Student: The target is cell division protein ZapA from Desulfoluna: MTKANAQSLEEILTVDLFGETYKFKTDADSSEASAIVKSITDEVSRAGEGMKGPLTENRKFIQLLVATLNIAKELAEVKKNHADLHEKLTRKSATLIEKLGGCQP

The starting binder is this nanobody, numbered sequentially: QVKLQESGGGLVQPGESLTLSCAVSVRNFIILMTGWYRQAPGKQREMVASIIIMDLIYYLDSVKGRFTVSRDNTKNTVKLQMNSLKPEDTAIYYCNAAVLVNGRIRDYWGQGTQVTVSS

In silico complex, binder last:
């Protein structure tokens, strides 16, 4: 995008991972930004739950990779559930129209 | 199931070389990383060298230039070539595989093989 809507506020996301602090500029609002950070940090923690020993760069990388895969899987499931729900509502609407005596042309 | 079997440890003189080998038997799992850890008496286990699935390689600073890790996916083996060995390299060496299981990383370990560099 060559420009944001002129009234967008830029916010600083602070993400703490692996004992490091990362800062990003974002046009997401504060609540949305916090939810994104929480999702990432929760999945990174979950991916490495039970791991022992020092956290080397290769361990950090696979932890992020797994977190990313988990988030992508959840997104795919949400997309599928949304599509299934949409299909179900479409069928119920068609059934109701039929029961109301064919309000169709 | 994931199974790891190490071989190649032993007693050597300073400056000599050893090659450790690890047979990795895995079925129906994705291996995220394979590598080698070591543990000397009274010390914590430390990663010596590892390879992730995209061939990014890590080495412990004290072994860089002396140790080389490699993986042969067709033979399902991971090797650690150890050159210019020093008494400080004396430790039990463990093969490790970090495996993706149910959205989590699970570590699998071999039984360990002793490497002793005489002082």
């Amino acid at each position: 995008m060559t420009k944001a809507n002129a009234q967008s506020l830029e916010e600083i996301l602070t993400v703490d991972l692996f004992g490091e602090t990362y800062k990003f500029k974002t046009d997401a609002d504060s609540s949305e930004a916090s939810a994104i950070v929480k999702s990432i940090t929760d999945e990174v923690s979950r991916a490495g739950e039970g791991m022992k020993g020092p956290l080397t760069e290769n361990r950090k990388f696979i932890q992020l990779l797994v977190a990313t895969l988990n988030i992508a899987k959840e997104l795919a499931e949400v997309k599928k559930n949304h599509a299934d729900l949409h299909e179900k509502l479409t069928r119920k609407s068609a059934t109701l129209i039929e029961k109301l005596g064919g309000c169709q042309p | 199931q994931v199974k790891l079997q190490e071989s190649g440890g032993g007693l050597v003189q300073p400056g000599e070389s050893l090659t450790l080998s690890c047979a990795v038997s895995v079925r129906n799992f994705i291996i995220l990383m394979t590598g080698w850890y070591r543990q000397a008496p009274g010390k914590q286990r430390e990663m010596v060298a590892s390879i992730i699935i995209m061939d990014l390689i890590y080495y412990l600073d004290s072994v860089k230039g002396r140790f080389t890790v490699s993986r042969d996916n067709t033979k399902n083996t991971v090797k650690l070539q150890m050159n210019s060995l020093k008494p400080e390299d004396t430790a039990i060496y463990y093969c490790n595989a970090a495996v993706l299981v149910n959205g989590r990383i699970r570590d699998y370990w071999g039984q360990g093989t002793q490497v002793t560099v005489s002082s």

Tutor: Every structure and outcome we discuss is a model's prediction, plausible but untested by experiment.

Student: Is a design with L56Y and G103I predicted to retain less affinity than the starting nanobody?

Tutor: Yes, it retains less, so the start remains our baseline. In CDR2, Leu56 only grazes the target's Asn58, while in CDR3 the backbone of Gly103 hydrogen-bonds to the target's Asn70. The mutant has no reliable modelled pose, so its contacts can't explain the loss.

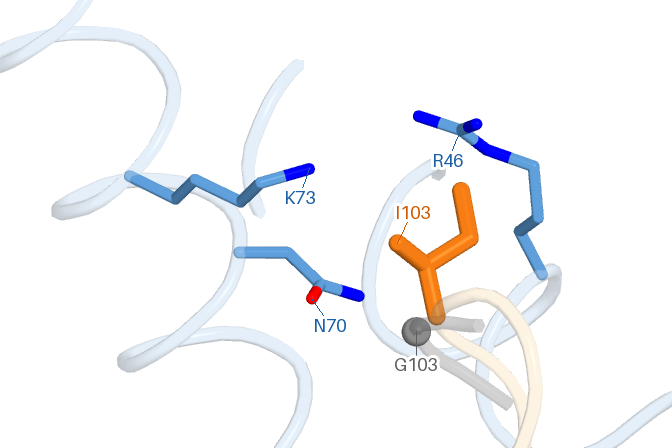
G103I near the target's Arg46, Asn70 and Lys73, with the old side chain gray, the new one orange and target residues blue. Dashes in these pictures mark polar contacts in a single prediction; the description keeps to bonds found in a majority of the models.

Student: If we swap in M33E and L100N, is the binder expected to hold on any differently?

Tutor: Yes, it holds on better, and this becomes the baseline. In CDR1, Met33 lies against the target's Asn58 and Ile62, whereas Glu33 forms a salt bridge with its Arg59. Asn100 in CDR3 touches the target's Val66, as leucine does. The new charge pair plausibly outweighs two lost CDR2 contacts with Asn58, though neither mutation is tested alone.

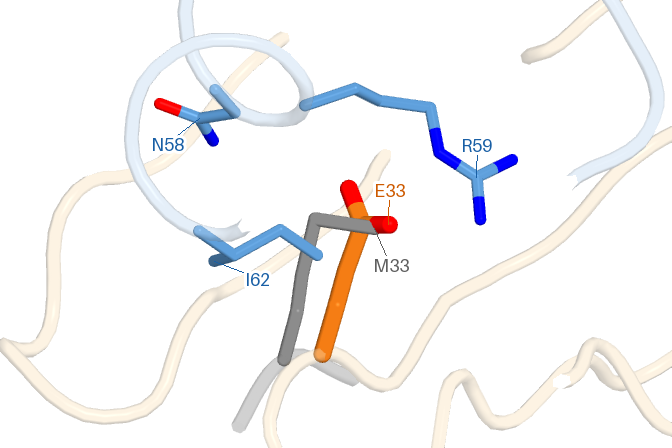
M33E with the target's Asn58, Arg59 and Ile62.

Student: Would L32Y, G103N and R106A count as affinity-maturing in the model?

Tutor: No, they erode predicted affinity badly. They replace Leu32, which rests on the target's Ile62 and Val66, along with Gly103 and the peripheral Arg106. Tyrosine may be too bulky there, but without a trustworthy pose that is a guess.

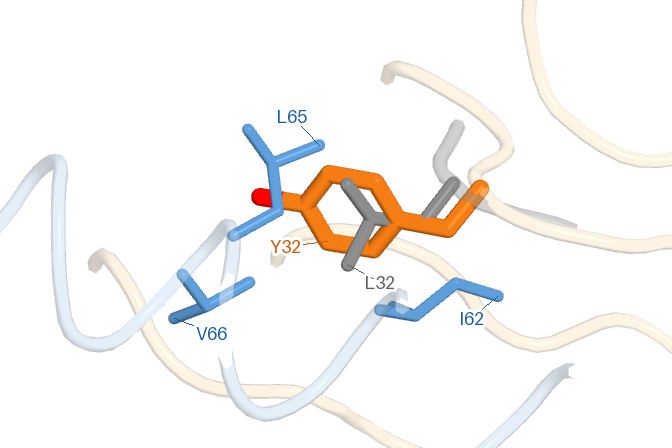
L32Y with the target's Ile62, Leu65 and Val66.

Student: Characterise the predicted outcome of R104F with I105A.

Tutor: Impaired binding. In CDR3, Phe104 trades arginine's salt bridge to the target's Glu49 for contact with its Ala47. Ile105 nestles among the target's Met51, Ile62, Gln63 and Val66, but alanine reaches only Met51. New backbone bonds to the target's Gly50 apparently can't compensate.

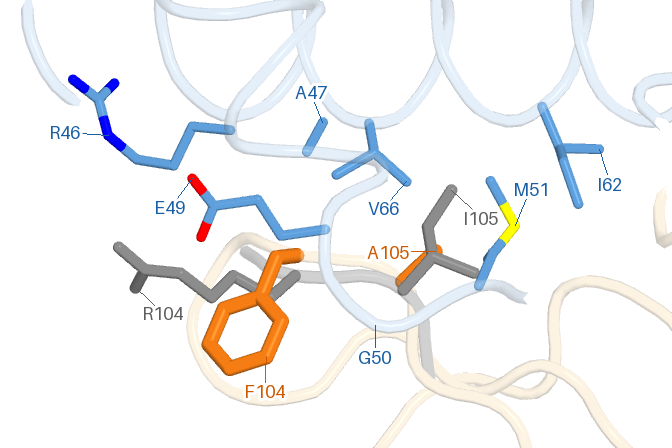
I105A and R104F with target residues including Glu49, Met51, Ile62 and Val66.

Student: Tell me plainly whether S50T, N100Y and G103S help or harm predicted binding.

Tutor: They harm it. Thr50 in CDR2 gains a hydrogen bond to the target's Asn58. Tyr100 keeps the target's Val66 and adds its Leu69 and Asn70, and Ser103 adds a bond to its Lys73. The interface looks richer, so the contacts don't explain the decline.

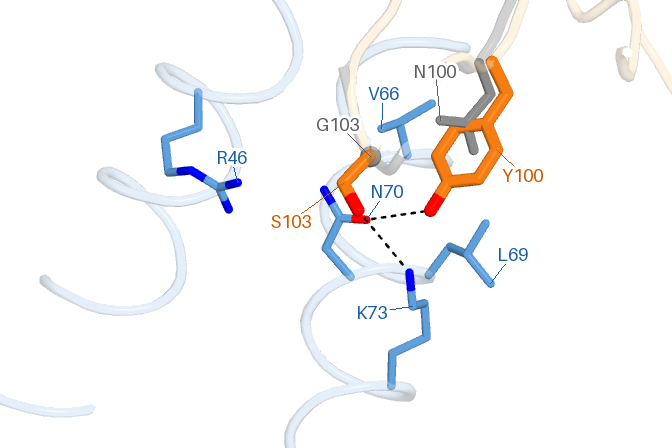
G103S and N100Y with target residues including Val66, Leu69, Asn70 and Lys73.

Student: Does the L56S, I57T design retain less predicted affinity than the baseline?

Tutor: No, it holds more and becomes the baseline. Leu56 bonds to the target's Asn58 through its backbone alone, while Ser56 adds a side-chain hydrogen bond. Position 57 still only brushes Asn58, and framework Met47 gains contact with the target's Pro54. A small hydroxyl seems to suit the asparagine's amide, but the mutations share the credit.

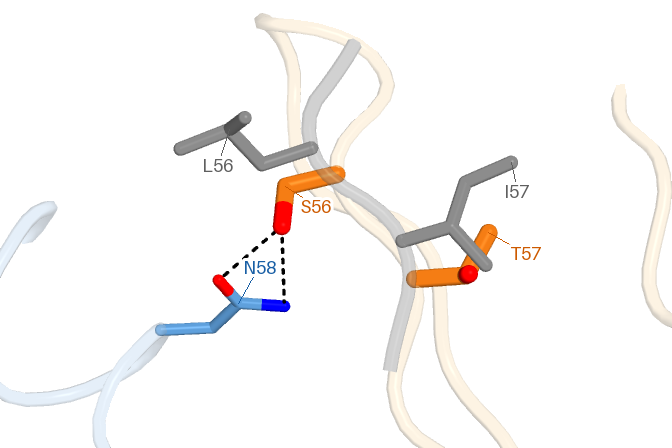
L56S and I57T with the target's Asn58.

Student: With R104V and D107V swapped in, does the modelled hold change?

Tutor: Yes, it loses hold. Val104 can't pair with the target's Glu49. Asp107 in CDR3 forms a salt bridge with the target's Arg59 and bonds to its Lys52 backbone, whereas valine just leans on its Met51. Losing both charge pairs is the likely cost.

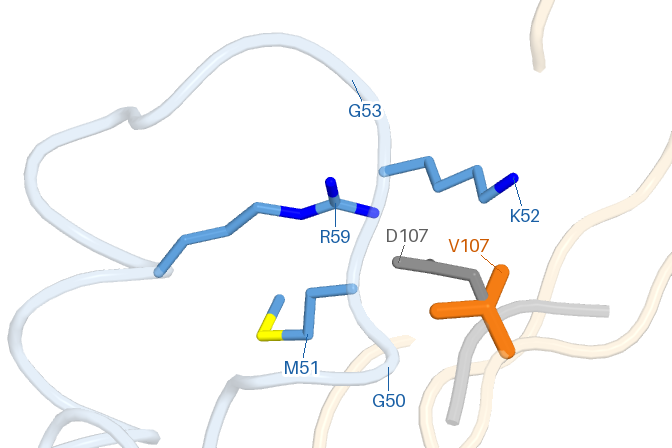
D107V with target residues including Met51, Lys52 and Arg59.

Student: Would M54T, V101E and R106I be expected to mature affinity?

Tutor: Yes, they do, giving a new baseline. Thr54 in CDR2 touches the target's Phe61 as methionine does, position 101 has no stable contact either way, and 106 still skims the target's Gly50. Elsewhere, the binder's Ile52 gains Phe61 and Ile105 gains a backbone bond to the target's Met51, so the benefit may be indirect.

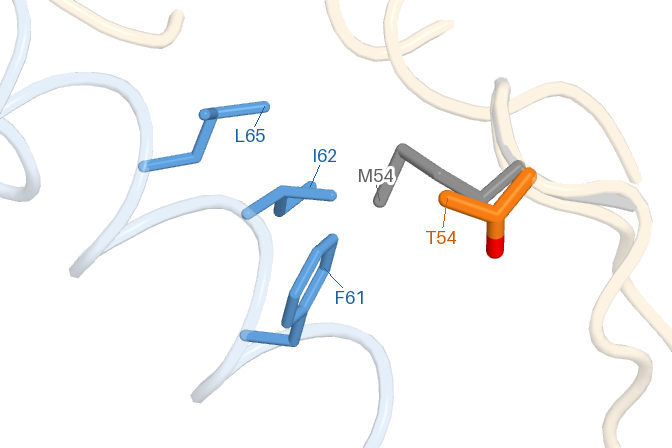
M54T with the target's Phe61, Ile62 and Leu65.

Student: How would you characterise the prediction for A98L, G103R and D107E?

Tutor: Severely impaired binding. Leu98 in CDR3 makes only glancing contact. Arg103 gains salt bridges to the target's Glu43 and Glu74 but sits near its positive Arg46. Glu107 keeps the bridge to the target's Arg59, yet the backbone bonds from 107 to its Gly50 and from 105 to its Met51 vanish. Perhaps the larger side chains unseat CDR3.

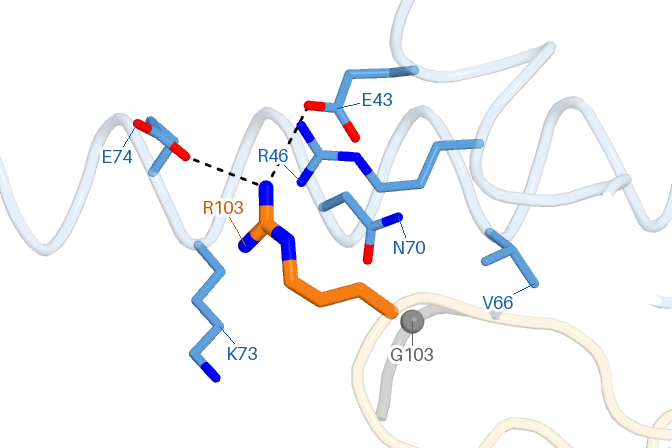
G103R with target residues including Glu43, Arg46, Asn70 and Glu74.

Student: Plainly, are E33M and I106K predicted to help or harm?

Tutor: They harm, greatly. Met33 returns to the target's Ile62 and gives up the bridge to its Arg59, while Lys106 finds no steady partner. Ile105 also loses its backbone bond to the target's Met51. This fits a preference for an acid at 33, although the lysine may contribute.

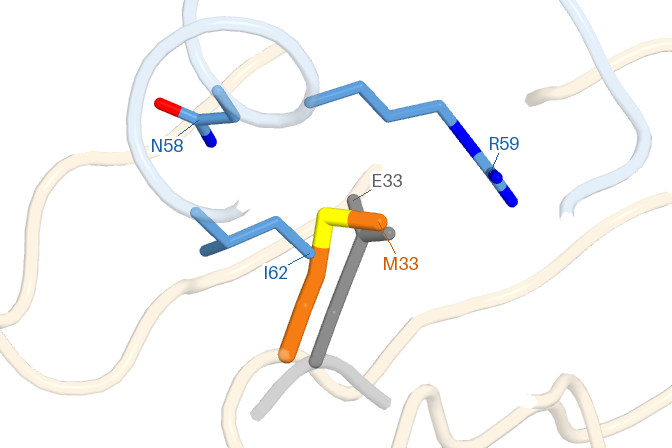
E33M with the target's Asn58, Arg59 and Ile62.

Student: Is the Y58F, N100V design expected to retain less affinity?

Tutor: Yes, it retains less. The binder's Phe58 rests on the target's Thr56 just as tyrosine does. Val100 hardly reaches the target's Val66, and Leu32 loses that contact too, so poorer coverage of Val66 may be responsible.

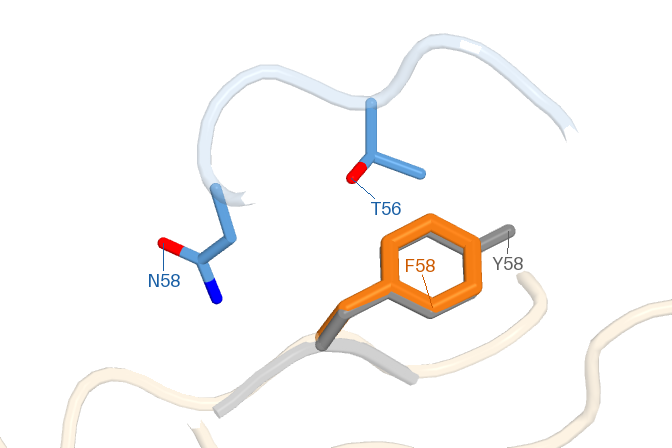
Y58F with the target's Thr56 and Asn58.

Student: If we swap in R104K and I105H, does the predicted hold differ?

Tutor: Yes, it weakens sharply. Lys104 preserves the bridge to the target's Glu49. His105, however, loses the target's Ile62, Gln63 and Val66, plus the backbone bond to its Met51. A polar ring probably fits this largely hydrophobic patch poorly, though the lysine can't be cleared.

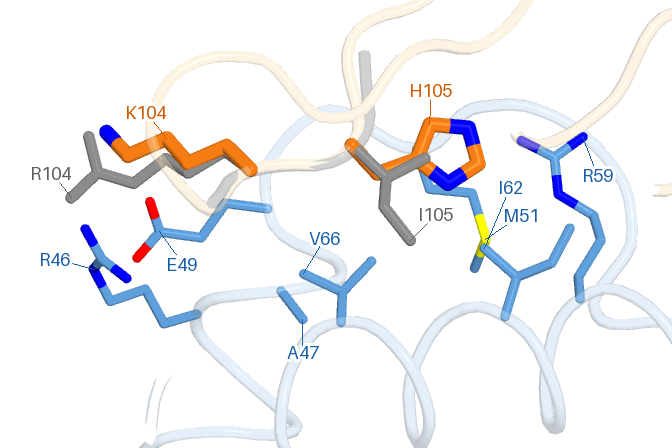
I105H and R104K with target residues including Glu49, Met51, Ile62 and Val66.

Student: Would the model consider L32M, R104K and D107N affinity-maturing?

Tutor: No, they erode affinity heavily. Met32 keeps leucine's contacts and adds the target's Leu65, and Lys104 again pairs with its Glu49. Neutral Asn107 bonds to the target's Gly50 but loses its Arg59 and Lys52. The missing charge is a likely suspect, though lysine features in this loss and the previous one.

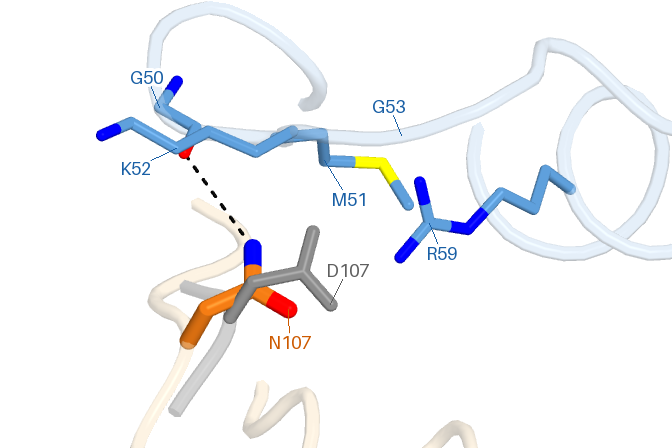
D107N with target residues including Gly50, Lys52 and Arg59.

Student: Characterise the computed outcome of N100L with I106K.

Tutor: Impaired binding. Like their predecessors, Leu100 touches the target's Val66 and Lys106 skims its Gly50. Leu32 slips off Val66, but otherwise the contacts explain little. Since I106K does more damage alongside E33M, Glu33 looks worth keeping.

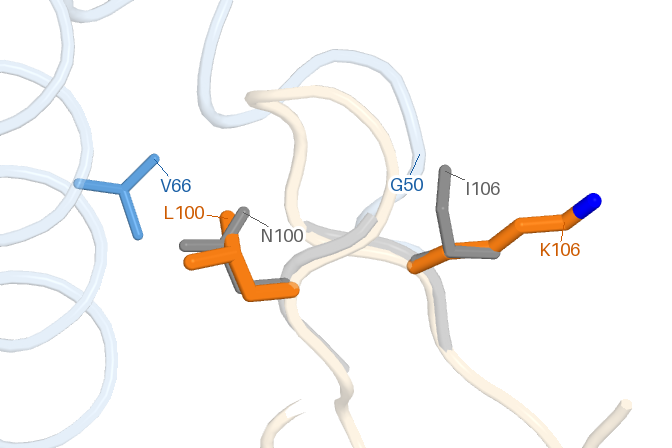
N100L and I106K with the target's Gly50 and Val66.

Student: Do I52V, R104Q and I105W help or harm, as modelled?

Tutor: They do serious harm. The shorter Val52 loses the target's Phe61, and uncharged Gln104 loses the bridge to its Glu49. Trp105 touches only the target's Met51 and Ile62 and forfeits both backbone bonds, suggesting it is too big to settle in. Ser56 also lets go of the target's Asn58.

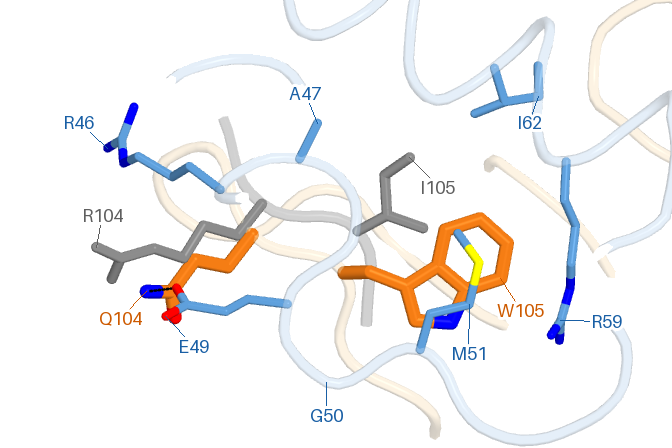
I105W and R104Q with target residues including Ala47, Glu49, Met51 and Ile62.

Student: Does the L32S, I52Q design retain less predicted affinity?

Tutor: Yes, far less. Ser32 keeps the target's Ile62 but loses its Val66, and Gln52 loses its Phe61. Thr54 also leaves Phe61, and Ser56 no longer bonds to the target's Asn58. Polar side chains presumably cover this greasy helical face poorly.

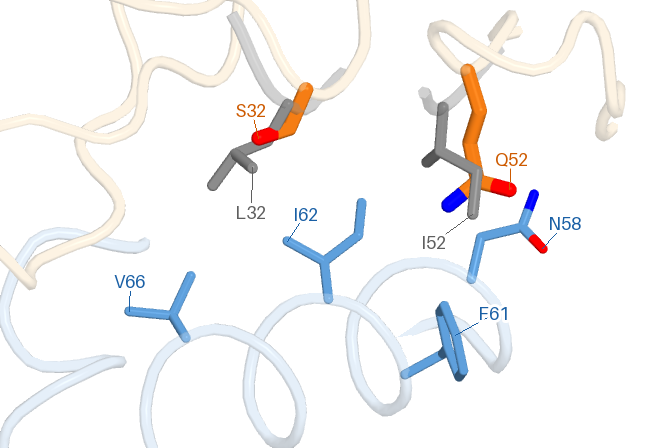
I52Q and L32S with the target's Asn58, Phe61, Ile62 and Val66.

Student: Which design comes out best overall?

Tutor: The one carrying M33E, M54T, L56S, I57T, L100N, V101E and R106I. It is predicted to bind far better than the start, with moderate confidence in the interface: QVKLQESGGGLVQPGESLTLSCAVSVRNFIILETGWYRQAPGKQREMVASIIITDSTYYLDSVKGRFTVSRDNTKNTVKLQMNSLKPEDTAIYYCNAAVNENGRIIDYWGQGTQVTVSS

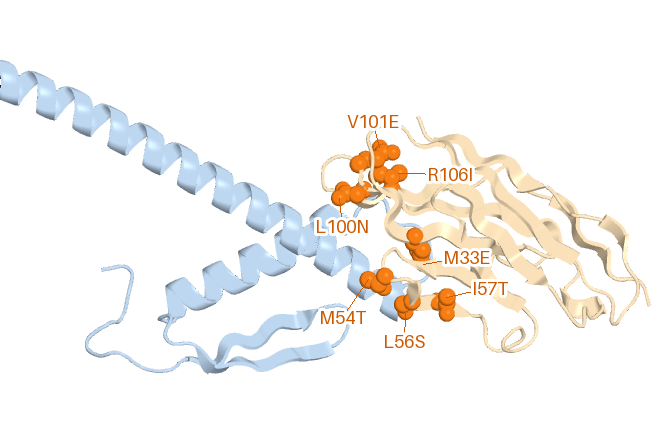
The final complex, with the target pale blue, the binder pale orange and side chains that differ from the start as orange spheres.

Student: So what does this target want from a binder?

Tutor: The predictions favor aliphatic side chains on its helical surface: the binder's Leu32 on Ile62 and Val66, Ile52 on Phe61 and Ile62, and Ile105 among Met51, Ile62, Gln63 and Val66. Around these, they favor the binder's acidic Glu33 and Asp107 facing the target's Arg59, Arg104 facing its Glu49, and a small hydroxyl at 56 for its Asn58. They also favor Gly103 and Asn100, with the CDR3 backbone bonded to the target's Ala47, Gly50 and Met51.

They disfavor removing those charges, putting lysine at 106, or making 32, 52 and 105 smaller, bulkier or polar. Because mutations come in groups, these preferences are inferences, and extra contacts alone don't guarantee better predicted binding.